A phenylalanine on a helix of the target, an archaeal plasmid stabilization protein, marked the binding site. It belonged to a largely hydrophobic patch bordered by charged residues and by a strand with backbone available for hydrogen bonding.

Target sequence: MYKLLIRVKLSKELRKLNKKNHVLFEAIFKKADEICINPQHYKNLNYPLNKYKRVHIDSNFVLCFSVDEKAQTVTLVKLAHHKDAY

Starting nanobody (VHH) sequence: QLQLVESGGGLVQPGGSLRLSCEASGFDFRFFKMGWYRQAPGKQRELVAFITVGGSTNYADSVKGRFTISRDNAKNTVYLQMNSLRPEDTAIYYCATLGGVVEDGGVAEDYWGKGTPVTVSS

Predicted complex (target, then binder):
């Protein structure tokens, strides 16, 4: 099981999110646990973001993360609305 | 400054119970996966249990059904309830972080408490 890391910028956004939308906050960390079990299940993004992976959180959000196989870590990088991704 | 302080260890008879506590300070506890480890004399340190940010738990086979890990984010505290204790549970018990929050380009380090001794003996 991989170790979970969270970038500082995202952690600040998630702290605010926990107050405003706790259901989404819980869903993100449930998904993070799933990612840490088998992070290679998820496909890399296209160039030039190909070192990153993404997963949907409900119909409105996308969670971006990276995997370090040597360190056995998953790093949560960014949470975006699907509207911002288009 | 990041600190982890364990308490609740002691001497107990076989079949007894102890509740260990680990109080954290100097960091945002809610974003840390936390674990309990133990080290008996002459043995390697081993993972006993961990609890994720999302609340998922995992246990070593040797303690399943007897030990329960839990956390209280409001108190910055992780607990290990140890029931049906056996002489082979005798060890120093350590609280540790297992992941955390990192700056861009930063390296995450695990942080450890000093440990709390547990002795199970008749």
């Amino acid at each position: 099981m991989y170790k979970l890391l969270i970038r500082v910028k995202l952690s600040k956004e998630l702290r605010k999110l926990n107050k405003k939308n706790h259901v989404l906050f819980e869903a993100i960390f449930k998904k993070a646990d799933e990612i840490c079990i088998n992070p290679q299940h998820y496909k890399n993004l296209n160039y030039p973001l190909n070192k990153y992976k993404r997963v949907h959180i409900d119909s409105n959000f996308v969670l971006c993360f990276s995997v370090d196989e040597k360190a056995q870590t998953v790093t949560l990088v960014k949470l975006a609305h699907h509207k911002d991704a288009y | 400054q990041l600190q982890l302080v364990e308490s609740g260890g002691g001497l107990v008879q076989p079949g007894g119970s102890l509740r260990l506590s680990c109080e954290a300070s100097g960091f945002d506890f809610r974003f840390f996966k936390m674990g309990w480890y133990r080290q008996a004399p002459g043995k390697q340190r081993e993972l006993v249990a961990f609890i994720t940010v999302g609340g998922s738990t995992n246990y070593a086979d040797s303690v399943k059904g007897r030990f329960t890990i839990s956390r209280d984010n409001a108190k910055n505290t992780v607990y290990l309830q140890m029931n049906s204790l056996r002489p082979e549970d005798t060890a120093i018990y350590y609280c540790a972080t297992l992941g955390g929050v990192v700056e861009d380009g930063g390296v995450a380090e695990d942080y450890w408490g000093k440990g709390t001794p547990v002795t199970v003996s008749s």

Every structure and every effect on binding described here was computed, and none was measured. Each trial made one swap in the baseline, the best design up to that point. Residues are numbered sequentially along each chain, without an antibody numbering scheme.

In the starting model, the nanobody's CDR1 loop set F31 into the patch and paired D28 with target R15. CDR2 reached target M1, F29 and D33, while CDR3 ran along the target strand from K3 to R7.

## Trial 1: G100D

G100D, in CDR3, was predicted to diminish binding. The glycine had formed backbone hydrogen bonds with target L4 and I6, whereas the aspartate variant could not be placed reliably on the target. Such close backbone pairing probably left little room for a side chain, and the glycine stayed.

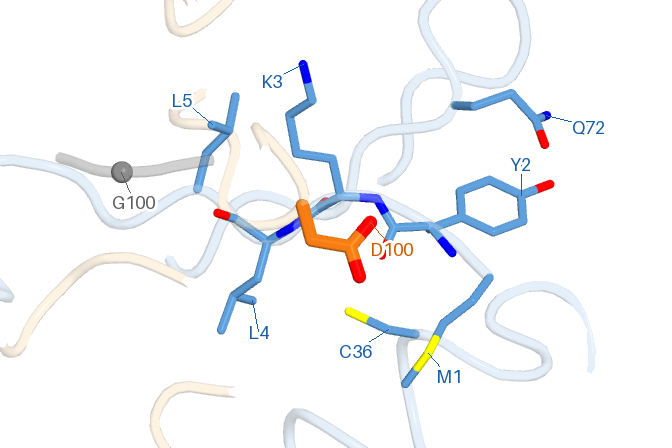
G100D laid onto the earlier pose near target K3, L4 and L5, with the old residue in gray, the new one in orange and target residues in blue. Here and below, any dashes link polar atoms that lie close in one sampled model; only those that persist from model to model count as bonds in the text.

## Trial 2: V53I

Computed binding held about level with V53I in CDR2. Valine and isoleucine both rested against target F29, so the extra carbon found no new partner, and binder F31 lost its contact with target S11. The swap was not kept.

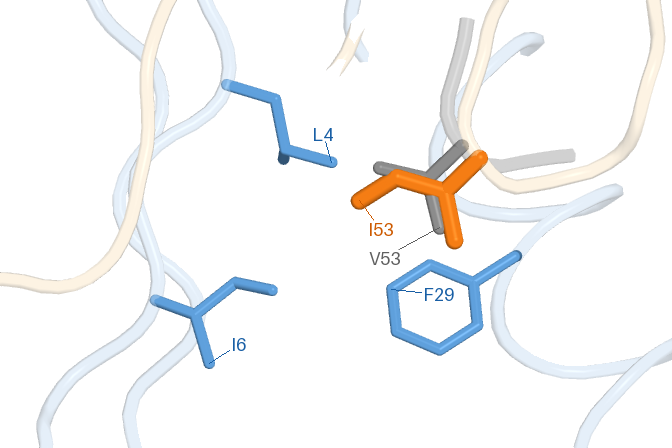
V53I with target L4, I6 and F29.

## Trial 3: F31L

The CDR1 swap F31L left predicted binding roughly unchanged. Phenylalanine had nestled among target I6, S11, L14, R15, F25 and F29, while the smaller leucine reached only S11, F25 and F29. That partial hydrophobic fit apparently sufficed in this design, but it offered no advantage, and F31 remained.

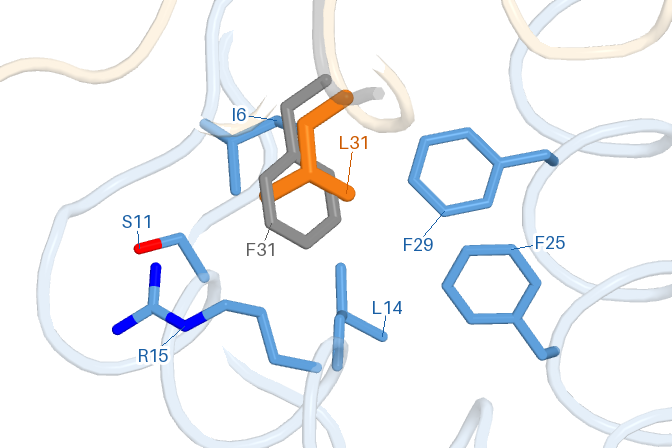
F31L among target I6, S11, L14, R15, F25 and F29.

## Trial 4: R30I

With R30I in CDR1, computed binding went up sharply. The arginine had only grazed target R15 and N18, and isoleucine did the same while also brushing F25. So small a change in contacts hardly explained the gain. Plausibly, the swap removed a positive charge from beside target R15 and put a better-suited nonpolar group at the rim of the patch. R30I entered the baseline.

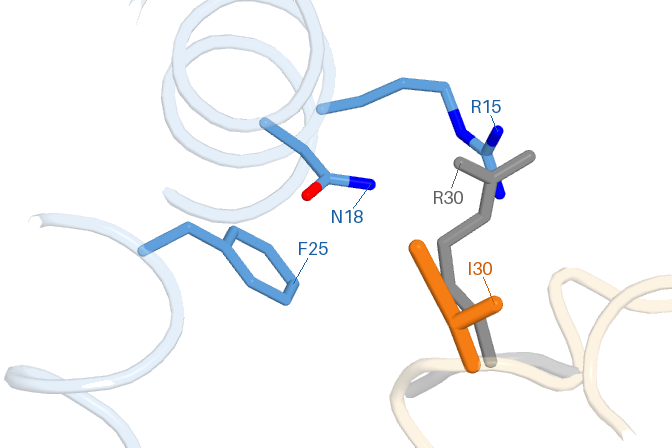
R30I beside target R15, N18 and F25.

## Trial 5: L98R

L98R, in CDR3, was predicted to boost binding greatly. Leucine had made glancing contact with target K3 and L4, and the arginine sat close to the positive charge of K3. Like charges normally repel, so the contacts did not account for this result. The baseline became R30I/L98R.

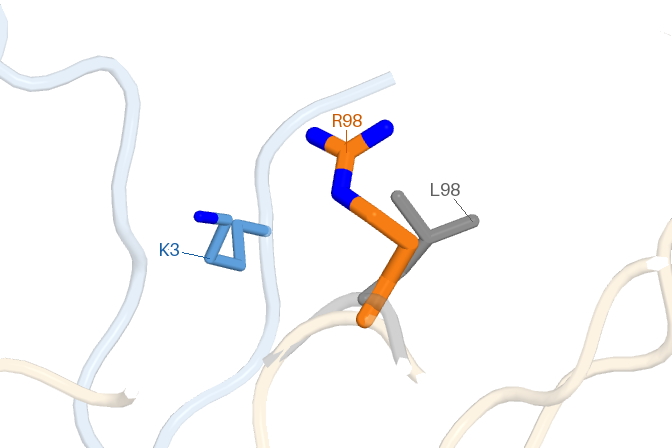
L98R near target K3.

## Trial 6: F31K

Computed binding went down steeply with F31K. The phenylalanine had spanned the target patch from I6 to F25 and F29, but with lysine no dependable bound arrangement emerged. The likely cause was the cost of burying a charge among mostly nonpolar side chains. The swap was dropped.

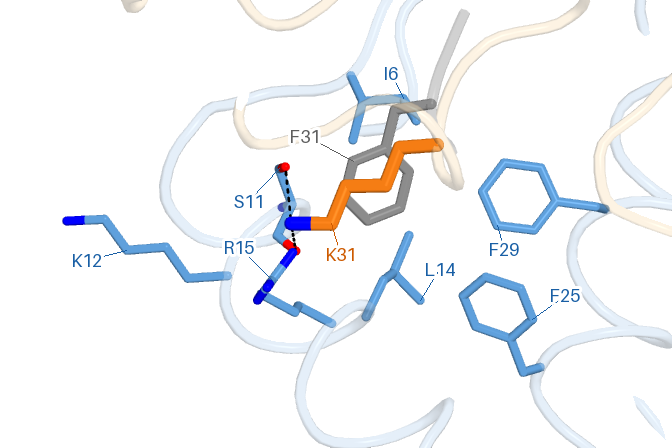
F31K with target I6, S11, L14, R15, F25 and F29.

## Trial 7: V102L

V102L, in CDR3, was predicted to diminish binding severely. Valine had lain against target L5 while its backbone hydrogen-bonded to that of I6 and V8. The leucine variant's position on the target was uncertain. Valine branches at its first side-chain carbon and favors an extended backbone, so the longer leucine may have suited this strand pairing less well. V102 stayed.

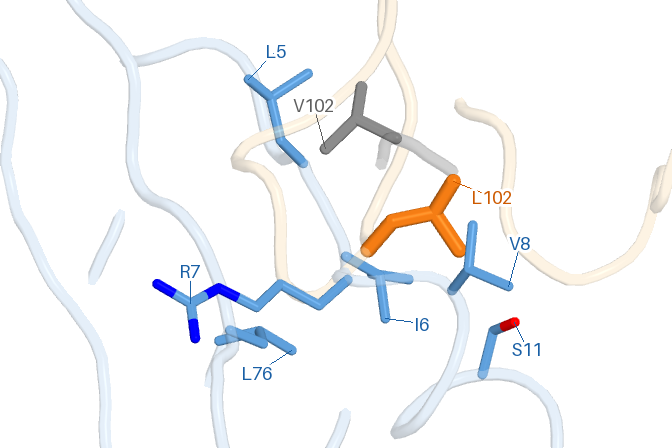
V102L laid onto the earlier pose, alongside target L5, I6, R7 and V8.

## Trial 8: F31M

F31M sent computed binding far down. Methionine touched the same target residues as phenylalanine, and binder V53 even gained a contact with target F25, so the contacts alone gave no explanation. A flexible chain may reach the same neighbors as a flat, rigid ring without filling the space as well. The baseline kept F31.

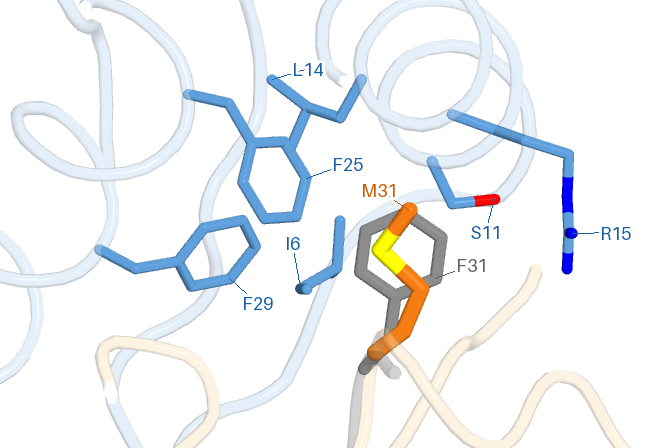
F31M amid target I6, S11, L14, R15, F25 and F29.

## Trial 9: F31L

Made this time in R30I/L98R, F31L was predicted to diminish binding. Leucine again held target S11, F25 and F29 while giving up I6, L14 and R15. New contacts from binder D28, I30 and V53, to target R15, N18 and F25 respectively, evidently did not compensate, and the swap was set aside. A change tolerated in one design thus carried a cost in another.

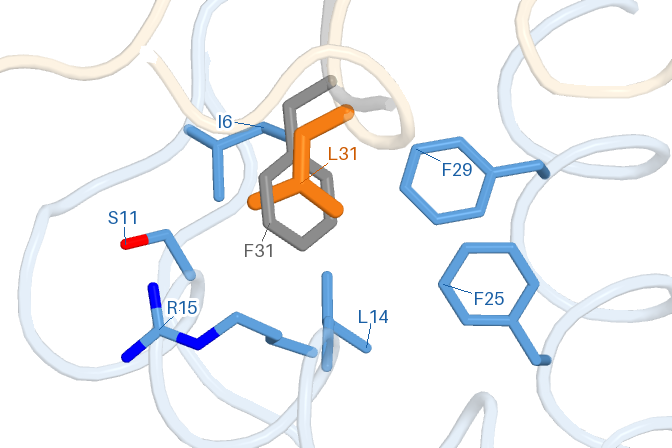
F31L in the R30I/L98R design, with target I6, S11, L14, R15, F25 and F29.

## Trial 10: G100M

Computed binding fell a long way with G100M. The glycine's backbone bonds to target L4 and I6 disappeared, methionine found no lasting partner, and the nanobody shifted. Binder F31, F50 and T52 lost their packing against target F25, M1 and D33, respectively. In exchange, binder I30 met target N18, and binder S56 and N73 gained hydrogen bonds to target D33 and E26. As with aspartate, a side chain here seemed to obstruct the strand pairing, and G100 was retained.

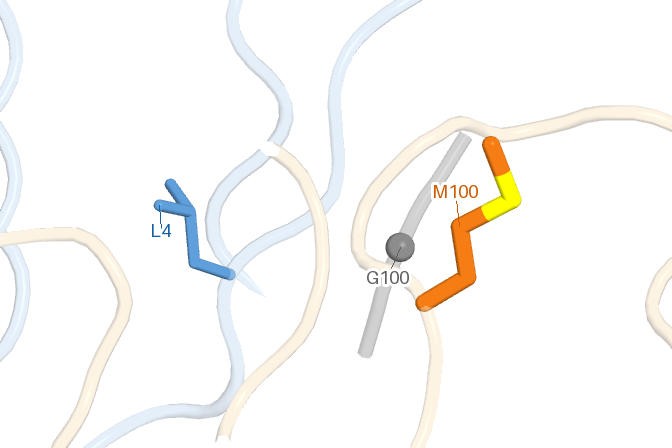
G100M near target L4.

## Trial 11: F31P

F31P was predicted to diminish binding heavily. The ring's broad contact with the patch gave way to a complex that could not be modelled with confidence. Proline lacks the reach of phenylalanine and restricts the backbone, and either could have unsettled CDR1. The baseline did not change.

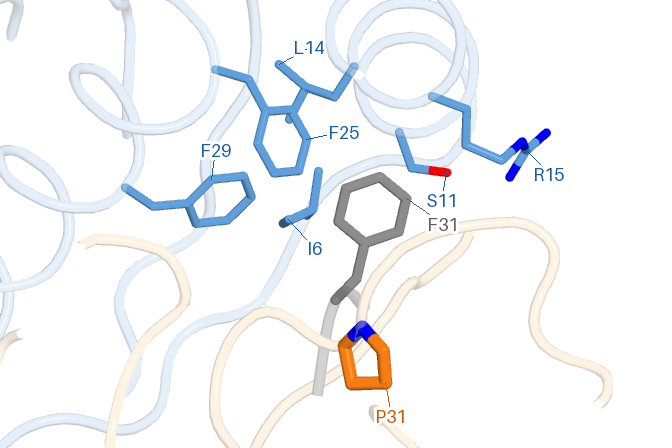
F31P with target I6, S11, L14, R15, F25 and F29.

## Trial 12: F32Y

Computed binding went up with F32Y in CDR1. Neither residue touched the target consistently, and elsewhere binder D104 stopped packing against target R7 while keeping their salt bridge. The contacts left the gain unexplained, though the added hydroxyl may have influenced the nanobody's own loops. The baseline became R30I/F32Y/L98R.

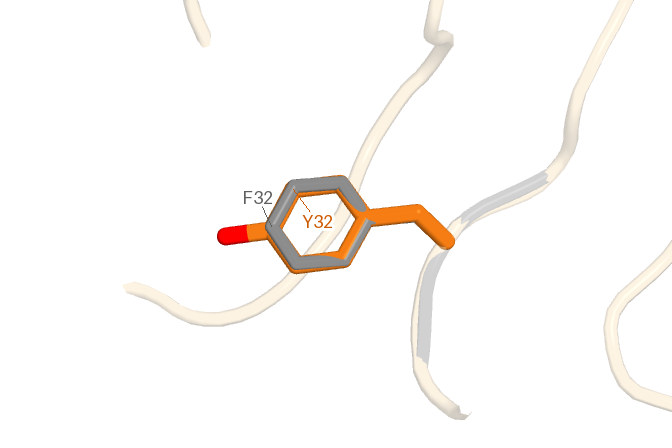
F32Y, with no target residue close enough to be drawn.

## Trial 13: G99Y

G99Y, in CDR3, was predicted to diminish binding markedly. Glycine had skimmed target K3, L4 and L5, whereas tyrosine leaned on K3 and hydrogen-bonded to it. Binder D104 regained its packing with target R7, but the salt bridge from binder D110 to K3 vanished. So did the backbone bond from binder G100 to target L4 and the contact of binder F50 with target M1. The bulky ring appeared to win its contacts at the expense of more valuable ones, and it was not kept.

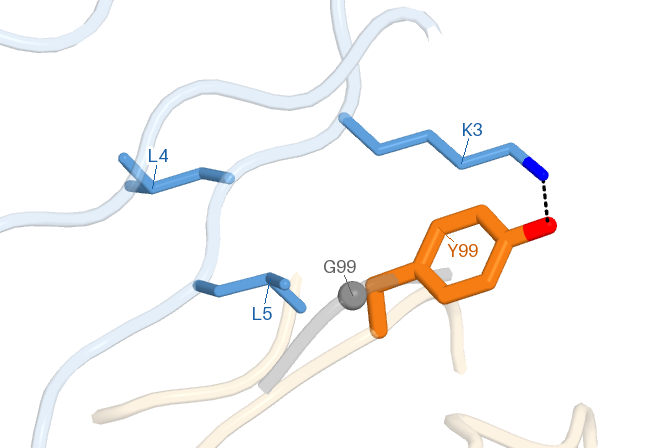
G99Y beside target K3, L4 and L5.

## Trial 14: V102F

With V102F, computed binding went down drastically. Valine had supplied contact with target L5 and backbone bonds to I6 and V8, but the phenylalanine variant had no trustworthy placement. Together with V102L, this suggested that a hydrophobic side chain here also had to be compact. Valine remained.

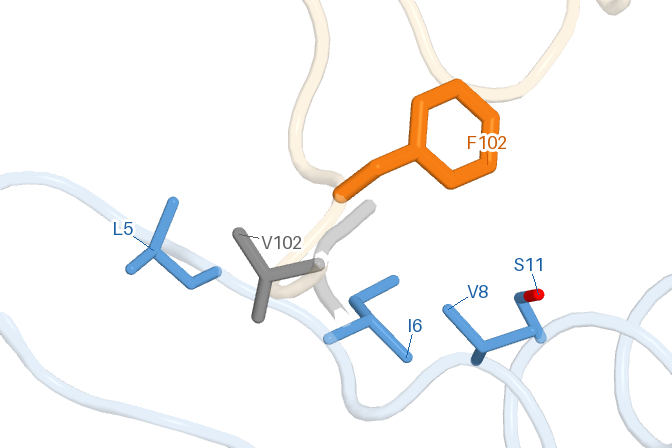
V102F with target L5, I6, V8 and S11.

## Trial 15: F31V

F31V brought a large drop in computed binding. Of the phenylalanine's target partners, valine retained only F29, presumably because it was too short to span the patch. Added packing at the rim, from binder D28 to target R15 and from binder I30 to target R15 and N18, did not make up the loss. The swap was discarded.

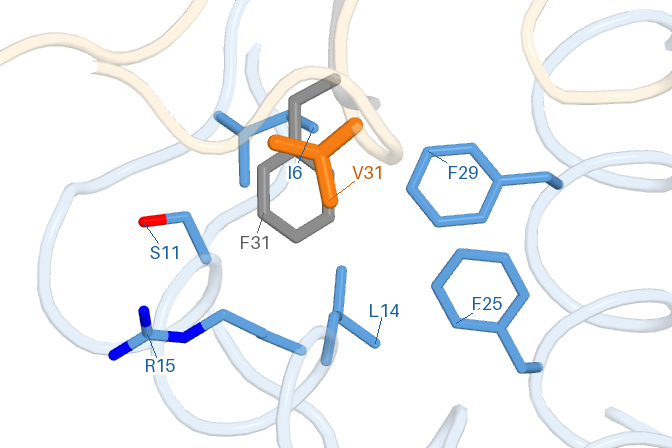
F31V among target I6, S11, L14, R15, F25 and F29.

## Trial 16: G55I

G55I, in CDR2, made little difference to predicted binding. Neither glycine nor isoleucine kept up any contact with the target, which probably explained why this position accepted bulk when binder G99 and G100 had not. The baseline stayed as it was.

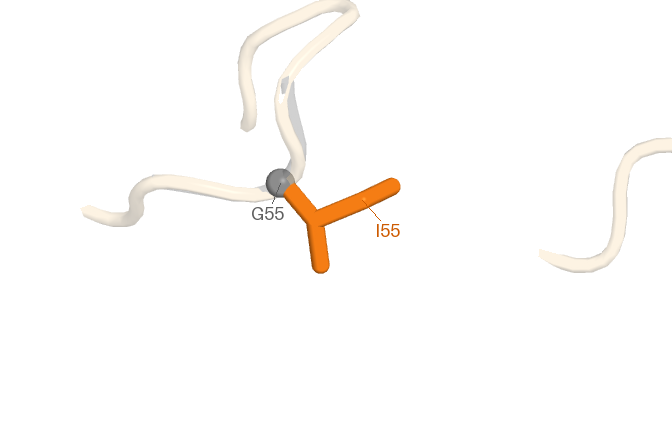
G55I, with no target residue near enough to appear.

## Trial 17: V101A

The CDR3 swap V101A was predicted to diminish binding. Valine had sat against target V8 and S11, while alanine met L4 and I6 in a shifted pose. Binder K33 gained a salt bridge to target D33, and binder I30 and V53 pressed against target R15 and F25. However, binder T52 lost its hydrogen bond and packing with D33, and binder F50 left target M1. The valine's bulk may have helped hold the nanobody in register, and it was retained.

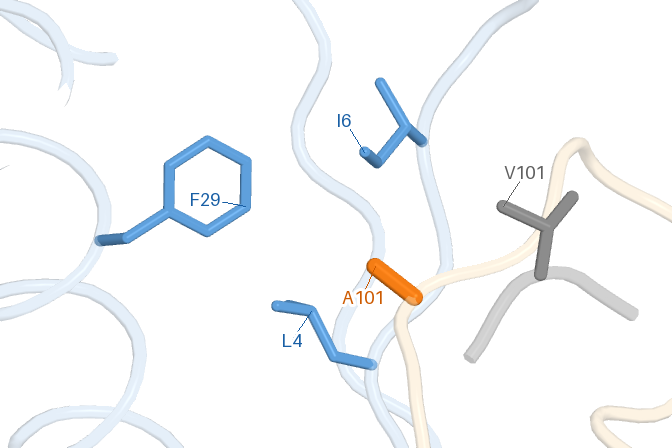
V101A with the old binder laid onto the new pose, near target L4, I6 and F29.

## What the target favored

The best design overall was R30I/F32Y/L98R, with a confidently modelled interface and computed binding far above that of the start.

Final sequence: QLQLVESGGGLVQPGGSLRLSCEASGFDFIFYKMGWYRQAPGKQRELVAFITVGGSTNYADSVKGRFTISRDNAKNTVYLQMNSLRPEDTAIYYCATRGGVVEDGGVAEDYWGKGTPVTVSS

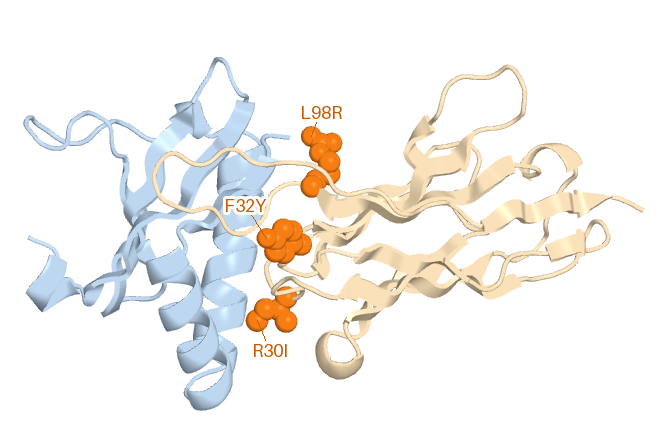
The whole final complex, with the target in pale blue, the binder in pale orange and the R30I/F32Y/L98R side chains as orange spheres.

The predictions favored a binder with two anchors. One was the aromatic ring of F31, seated among target I6, L14, F25 and F29. The other was the CDR3 backbone paired with the target strand, with glycine at binder positions 99 and 100 and valine at 101 and 102. Around these anchors, binder D28, D104 and D110 formed salt bridges with target R15, R7 and K3. Binder T52 and S56 hydrogen-bonded to target D33, and binder F50 and V53 covered target M1 and F29. Of these supporting positions, only 53 was varied.

The predicted gains came at the margins, from isoleucine at binder position 30, arginine at 98 and tyrosine at 32, the last two for reasons the contacts did not reveal. Isoleucine at 53 or 55 added nothing. The predictions argued against adding side chains at 99 or 100, shrinking 101, enlarging 102 or giving up the ring at 31, where even leucine was at best neutral.